# Mutating a minibinder against lumazine synthase

A tryptophan on a strand was the only aromatic residue in a site otherwise built from helices and loops and rich in charged side chains. The site belonged to 6,7-dimethyl-8-ribityllumazine synthase from a Dehalococcoidia bacterium, and the binder was a helical minibinder of 89 residues. Every structure and binding outcome here came from computation, not experiment.

Target sequence: MVTQEIIGSIDGKGLRIGIAIARFNGTVTRRLLKGALNGLRVHNMLDENISIVWVPGSLELAIVVREMALSGEYDGLIALGCVIRGDTTHYDVVVEQSSSALGNIPLETGIPVVMGVLTVENLQQALSRSGDDRSNKGYYCSETVLEMANLMNDFKAARSR

Starting design: SVEELKESFREIAEEFKDELKQILRELRASGMSDEEIRKIFFELLVDNLMVHLYIEEGGDLDEFDEEEEEALEKAFDVFLKKLEEELDQ

Predicted starting complex, target first:
């Protein structure tokens, strides 16, 4: 018999969520943003509790996300971007650098960070993961960030008892 | 208004014109039908317009009504025709 089962709610009421989003491949990343906004609103987030910060590309996401995490103003953060493999060797560098940097921030700050950076082989993959349905990566990120924010708040409340 | 909506759509389409040209080349190369490409492009631009209006003007993310959508389709047809002509040159 397990001692306890703890699962974070996906209710966004009372939470503050920040979104950092890359302008590069903007037609795709704005669709990811639409998905994230829809998911947050479906789960009771008020627009006034959502903040959006734009950066040039995926390499610039982590420094902004880190500043947002350190601010104390957010219960969770989403990073949105799109990196499509091309003829350049820079794809692997962008993917590795951004993923590594974003992954360290929640460990350093205690603030959940959900990586919504599409790393795809071609445009068709990017389009299929940014559509109007729940397969939209931004929508998925919204539910994940809400669950993680609530889970972390539950842990903080338990420590205070 | 419908006229303001069409103007915003044209601004968004022009802002992303170079990216959209590249997307058109890639979708055609993949063998996708012209009808499917047109649908994808319209949806891309409408989604981007919705986000723009939400952020800049306090709009919501609800779908446009029939009059608004018809106006957007007309503006889109003009834009797509110009974009295709530029690629064929």

In the starting model, the binder's first helix lay against target N25, G26, T27 and R30 and reached L123 and Q124. Its second helix ran past target R31, K34 and L37 to the tryptophan, W54. This design served as the first running best.

## Trial 1: M50D

Binder M50, in helix 2, only grazed target K34. With the running best as the baseline, M50D kept predicted affinity about level. The aspartate packed against K34 and formed a salt bridge with it, perhaps repaying little more than the cost of pulling both charges from water. The mutation was not kept.

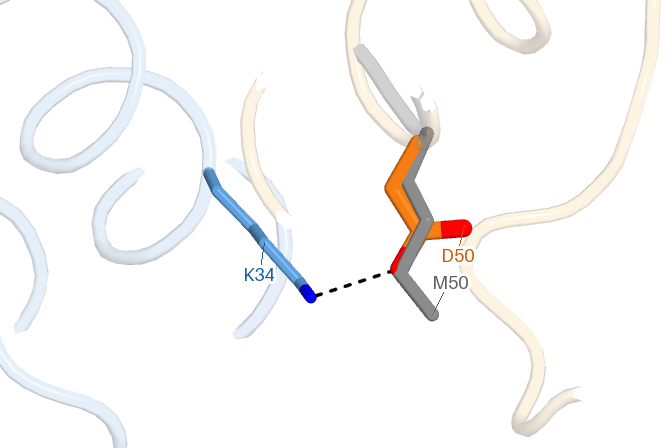
M50D beside target K34, with the old side chain in gray, the new one in orange and the target in blue. Only one of the repeated predictions is pictured each time, with dashes for its possible hydrogen bonds; the text counts only contacts that most of the models share.

## Trial 2: V51I

Binder V51, in helix 2, rested against target K34. The thing to know about V51I was that it left the modelled interaction essentially alone. Isoleucine also reached target R30 and L33, and binder L44 and N48 gained packing with target T27, but binder I55 lost target I52. The gains and the loss may have cancelled, and valine stayed.

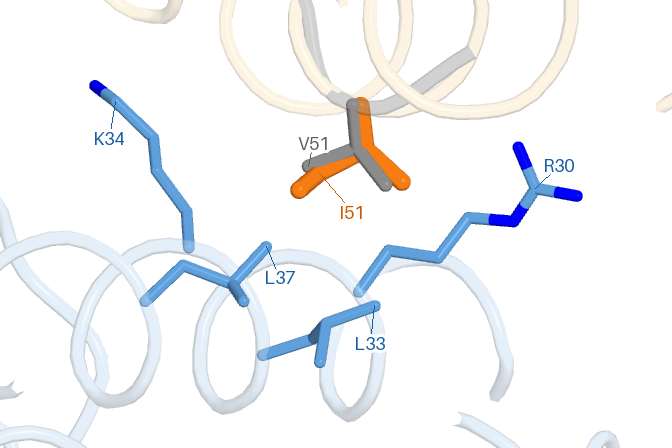
V51I with target R30, L33, K34 and L37.

## Trial 3: V51L

The same valine, against target K34, next became leucine. Given V51L, the variant was expected to fall short of the running best in binding. Leucine touched target R30, L33 and K34, just as isoleucine had, so those contacts did not explain the difference. Possibly the position suited the beta-branched shape that valine and isoleucine share. Valine was retained.

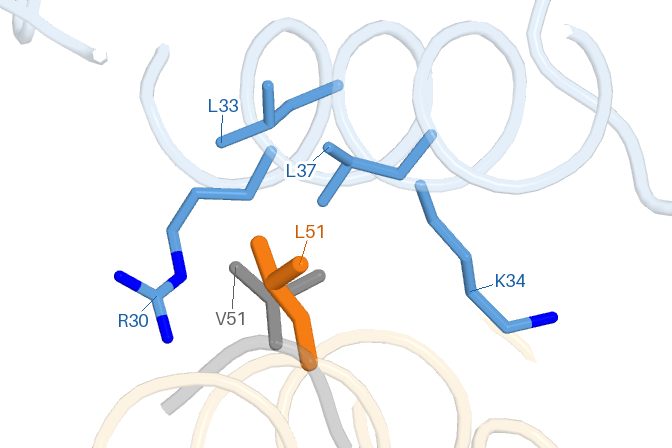
V51L with target R30, L33, K34 and L37.

## Trial 4: Y54L

Binder Y54, in helix 2, packed against target L37 and D47 and hydrogen-bonded to that aspartate. The predicted consequence of Y54L was weakened binding. Leucine kept L37 and reached target R41, which also gained a hydrogen bond from the backbone of binder G59. Contact with target D47 vanished, however, and that loss probably outweighed the gains. The mutation was dropped.

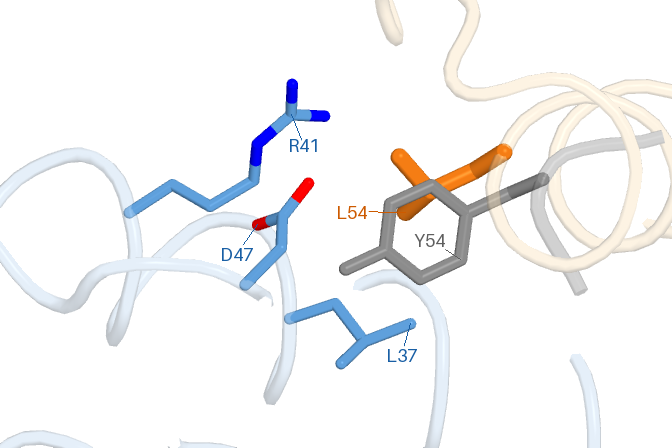
Y54L with target L37, R41 and D47.

## Trial 5: L44I

Binder L44, in helix 2, lay against target R31 and L127. Relative to the running best, L44I raised predicted affinity. Isoleucine held both contacts and added target T27, although binder S30 lost its hydrogen bond to target Q124. Branching nearer the backbone may have fitted this patch more closely while keeping it hydrophobic. The variant became the running best.

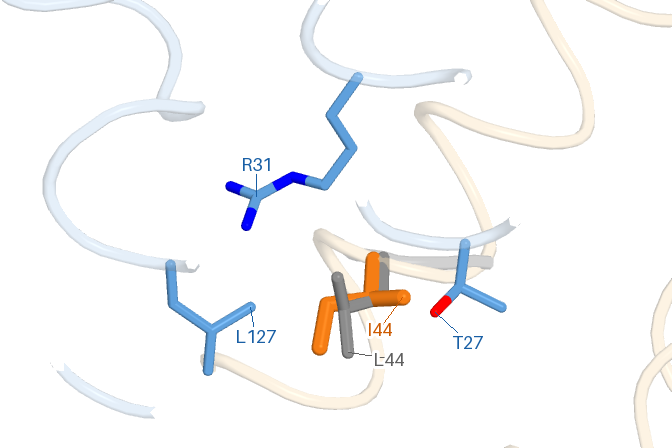
L44I with target T27, R31 and L127.

## Trial 6: E19Q

Binder E19, in helix 1, packed against target N25 and T27, hydrogen-bonding to the backbone of G26 and T27 and to the T27 side chain. E19Q turned out to weaken the computed interaction severely. The variant could not be placed reliably on the target, leaving no new contacts to read.

Backbone NH groups at the start of a helix lack their usual partners and welcome a negative charge. Glutamate probably capped the target helix in this way, a job that neutral glutamine would do poorly despite its similar size. E19 stayed.

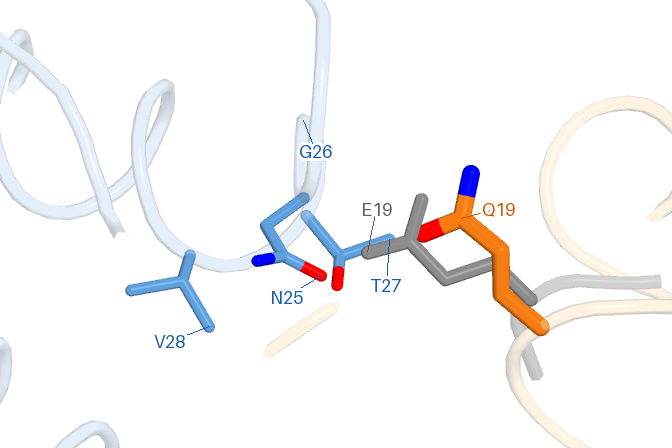
E19Q laid onto the earlier design's pose, with target N25, G26, T27 and V28.

## Trial 7: S30K

In the running best, binder S30 in helix 1 made only glancing contact with target Q124. With S30K, the variant was expected to bind less well. Lysine merely brushed target N122. Elsewhere, binder E15 formed a salt bridge with target R30, and binder M32 and V51 met target Q124 and L33, respectively. Binder N48 lost its hydrogen bond to the target T27 backbone, which may have mattered more. The mutation was set aside.

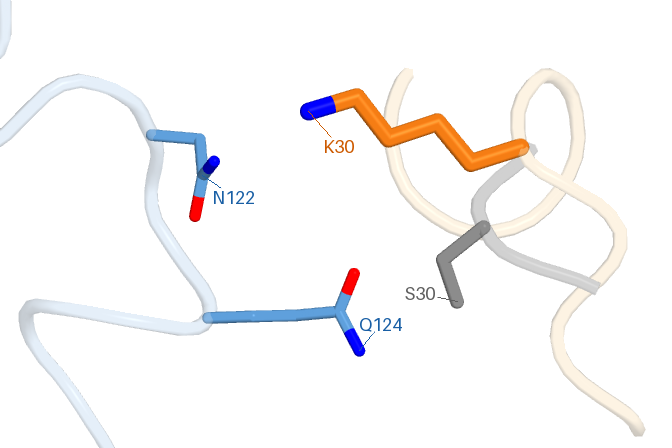
S30K with target N122 and Q124.

## Trial 8: S30E

The same serine, at the fringe of target Q124, was then changed to glutamate. The computed consequence of S30E was weaker binding. Glutamate packed against Q124 and hydrogen-bonded to it, but the shifts seen with lysine recurred, including the lost bond from binder N48. Since both charges fared worse, side-chain length seemed the likelier cause. Serine remained.

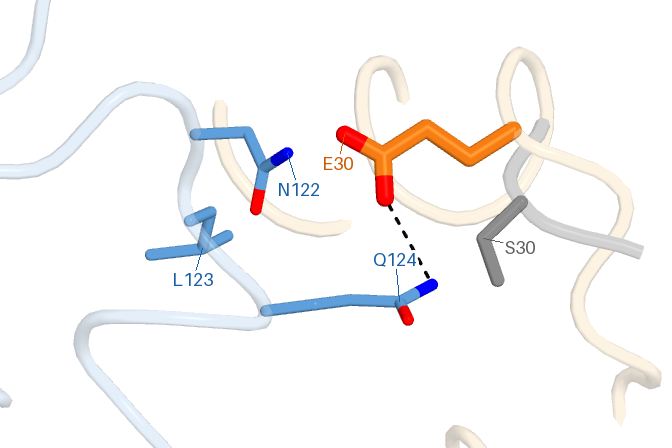
S30E with target N122, L123 and Q124.

## Trial 9: Y54H

Binder Y54, spanning target L37 and D47, was replaced with a smaller ring. Against the running best, Y54H lowered predicted affinity. Histidine kept a hydrogen bond to target D47 but packed against neither residue. New contacts from binder E15, S30 and V51 to target R30, Q124 and L33, respectively, did not compensate. Together with Y54L, this suggested that the position needed both the bulk and the polar tip of tyrosine, which was kept.

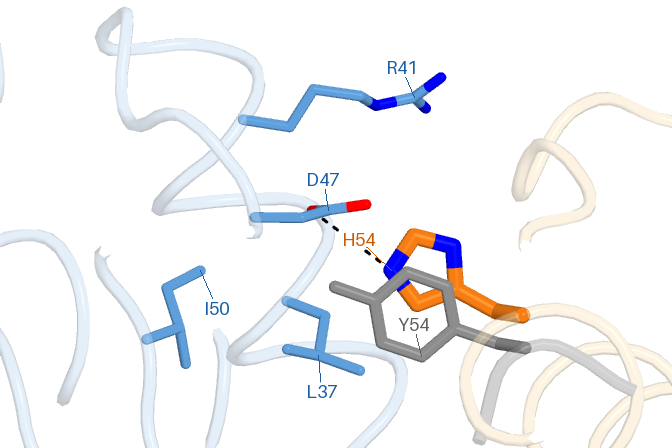
Y54H with target L37, R41, D47 and I50.

## Trial 10: D47Y

The binder's own D47, in helix 2, packed against target R31 and K34 and formed salt bridges with both, close to the like charge of target D132. The main point about D47Y was that it greatly weakened the predicted interaction. No dependable bound arrangement emerged. Tyrosine removed the charge that had paired with the basic residues and added a bulky ring, and either change could have been responsible. The aspartate stayed.

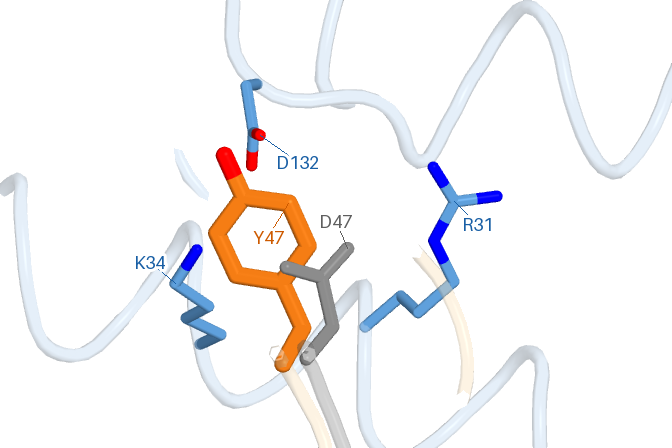
D47Y laid onto the earlier design's pose, with target R31, K34 and D132.

## Trial 11: E43K

Binder E43, a turn before D47 in helix 2, had no lasting contact with the target. Given E43K, the variant was expected to surpass the running best in binding. Lysine formed a salt bridge with target D132, despite lying near the positive target K34. It may also have eased the repulsion between target D132 and binder D47. E43K joined L44I in the running best.

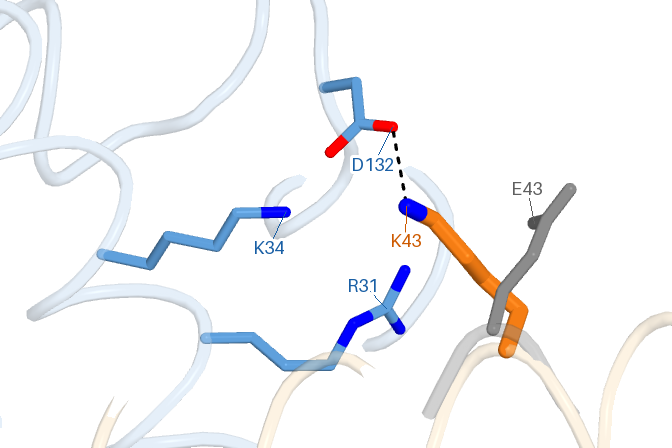
E43K with target R31, K34 and D132.

## Trial 12: E63D

Binder E63 sat in the loop after helix 2 without engaging the target. The predicted consequence of E63D was roughly preserved binding. Aspartate made no stable contact either, so shortening the side chain while keeping its charge presumably changed little at the interface. It was not carried forward.

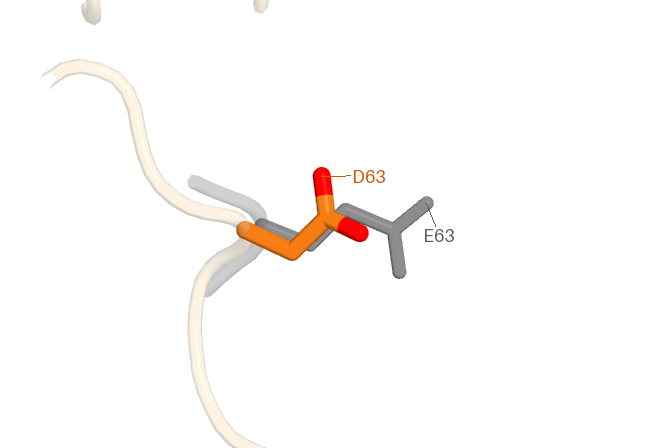
E63D, with no target residue near enough to draw.

## Trial 13: R38K

Binder R38, in helix 2, had no regular partner on the target. Compared with the running best, R38K held computed affinity near baseline. Lysine also stayed clear of the target, and exchanging positive residues away from the interface likely went unfelt. The running best was unchanged.

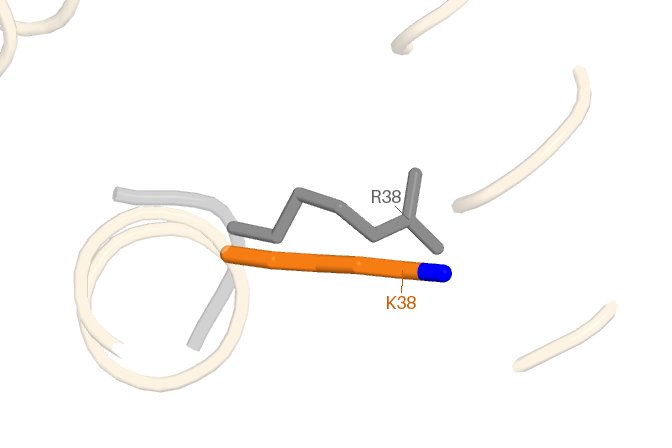
R38K, with no target residue within drawing range.

## Trial 14: L27H

Binder L27, in helix 1, had packed against target L123 at the start but now only skimmed Q124. What stood out about L27H was that it sharply weakened the modelled interaction. Histidine made faint contact with target L123 and Q124. Binder E19 and N48 lost their hydrogen bonds to the backbone of target G26 and T27, respectively, and binder E26 left target L123, although binder V51 gained target L33.

Leucine may therefore have helped seat the binder's helices, a role that a polar ring could disturb even with little direct target contact. It was retained.

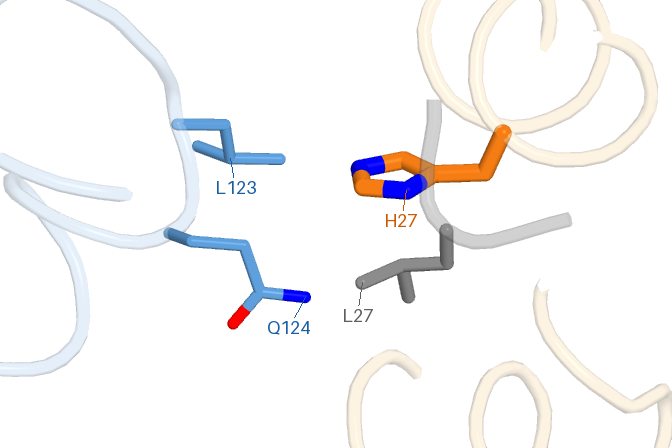
L27H with target L123 and Q124.

## Trial 15: M32L

Binder M32, in the loop between helices 1 and 2, lightly touched target Q124. With M32L, the variant was expected to roughly equal the running best in binding. Leucine had no persistent target contact, suggesting that the methionine's touch had contributed little. The mutation was not adopted.

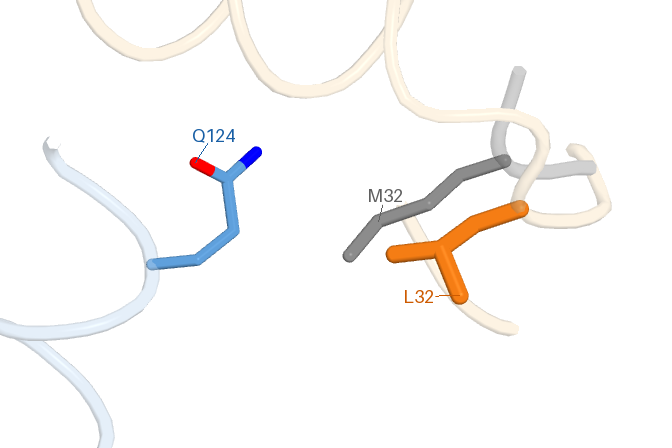
M32L with target Q124.

## Trial 16: L61I

Binder L61, in the loop after helix 2, leaned on target L37. The modelled consequence of L61I was weakened binding. Isoleucine touched target K34 and R41 as well as L37, and binder V51 gained target L33, so the contacts offered no explanation. Beta branching might have strained the loop. Leucine stayed.

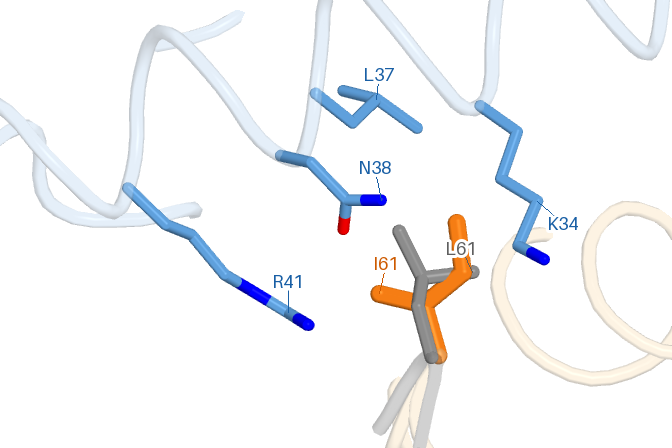
L61I with target K34, L37, N38 and R41.

## Trial 17: L61Y

The same leucine, resting on target L37, was exchanged for tyrosine. With the running best as the baseline, L61Y lowered predicted affinity. Tyrosine found no stable target contact and binder I55 lost target W54, although binder D60 gained a salt bridge with target R41. The ring was probably a poor fit for the leucine's place and shifted its neighbors. The mutation was discarded.

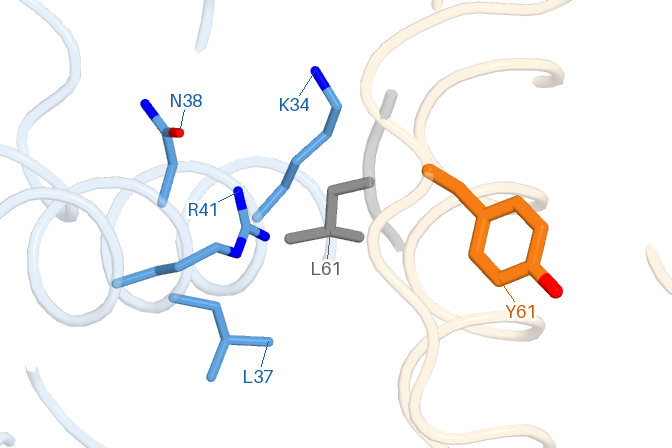
L61Y with target K34, L37, N38 and R41.

## The resulting design

The overall best carried L44I and E43K. It was predicted to bind better than the starting design, and its interface was modelled with confidence.

Final sequence: SVEELKESFREIAEEFKDELKQILRELRASGMSDEEIRKIFFKILVDNLMVHLYIEEGGDLDEFDEEEEEALEKAFDVFLKKLEEELDQ

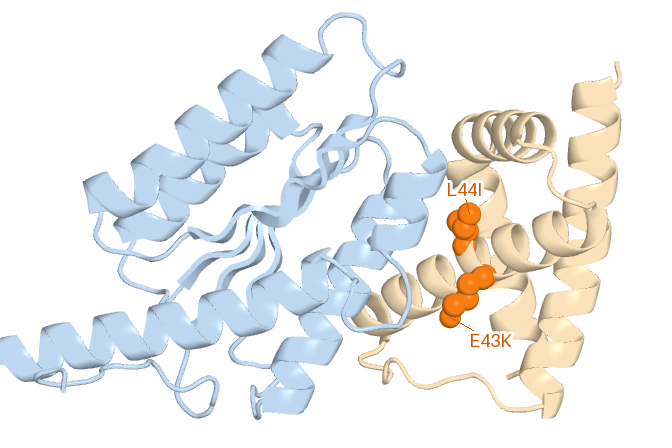
The whole final complex, with the target in pale blue, the binder in pale orange and the side chains changed by E43K and L44I as orange spheres.

## What this target wanted from a binder

The predictions favored two acidic anchors on the binder: E19 at the backbone of target G26 and T27, and D47 against target R31 and K34. Beside the second, they preferred lysine at binder position 43, paired with target D132. The hydrogen bond from binder N48 to the target T27 backbone also looked worth preserving, since several poorer variants lost it, though N48 itself was never mutated.

Around these polar contacts, the predictions favored particular shapes. Isoleucine was preferred at binder position 44, although only its packing with target L127 persisted in the final model. Binder position 51 took valine or isoleucine against target K34, position 54 favored tyrosine across target L37 and D47, and position 61 favored leucine on target L37. Binder F16, I23 and I55 supplied further hydrophobic packing, the last against the target's tryptophan, but went untested.

The predictions weighed most heavily against replacing either anchor with an uncharged residue or putting histidine in place of binder L27. They also disfavored long charged side chains at binder position 30, leucine at 51, smaller residues at 54, and isoleucine or tyrosine at 61. Conservative swaps at the periphery made little difference, and extra contacts alone were no assurance of better predicted binding.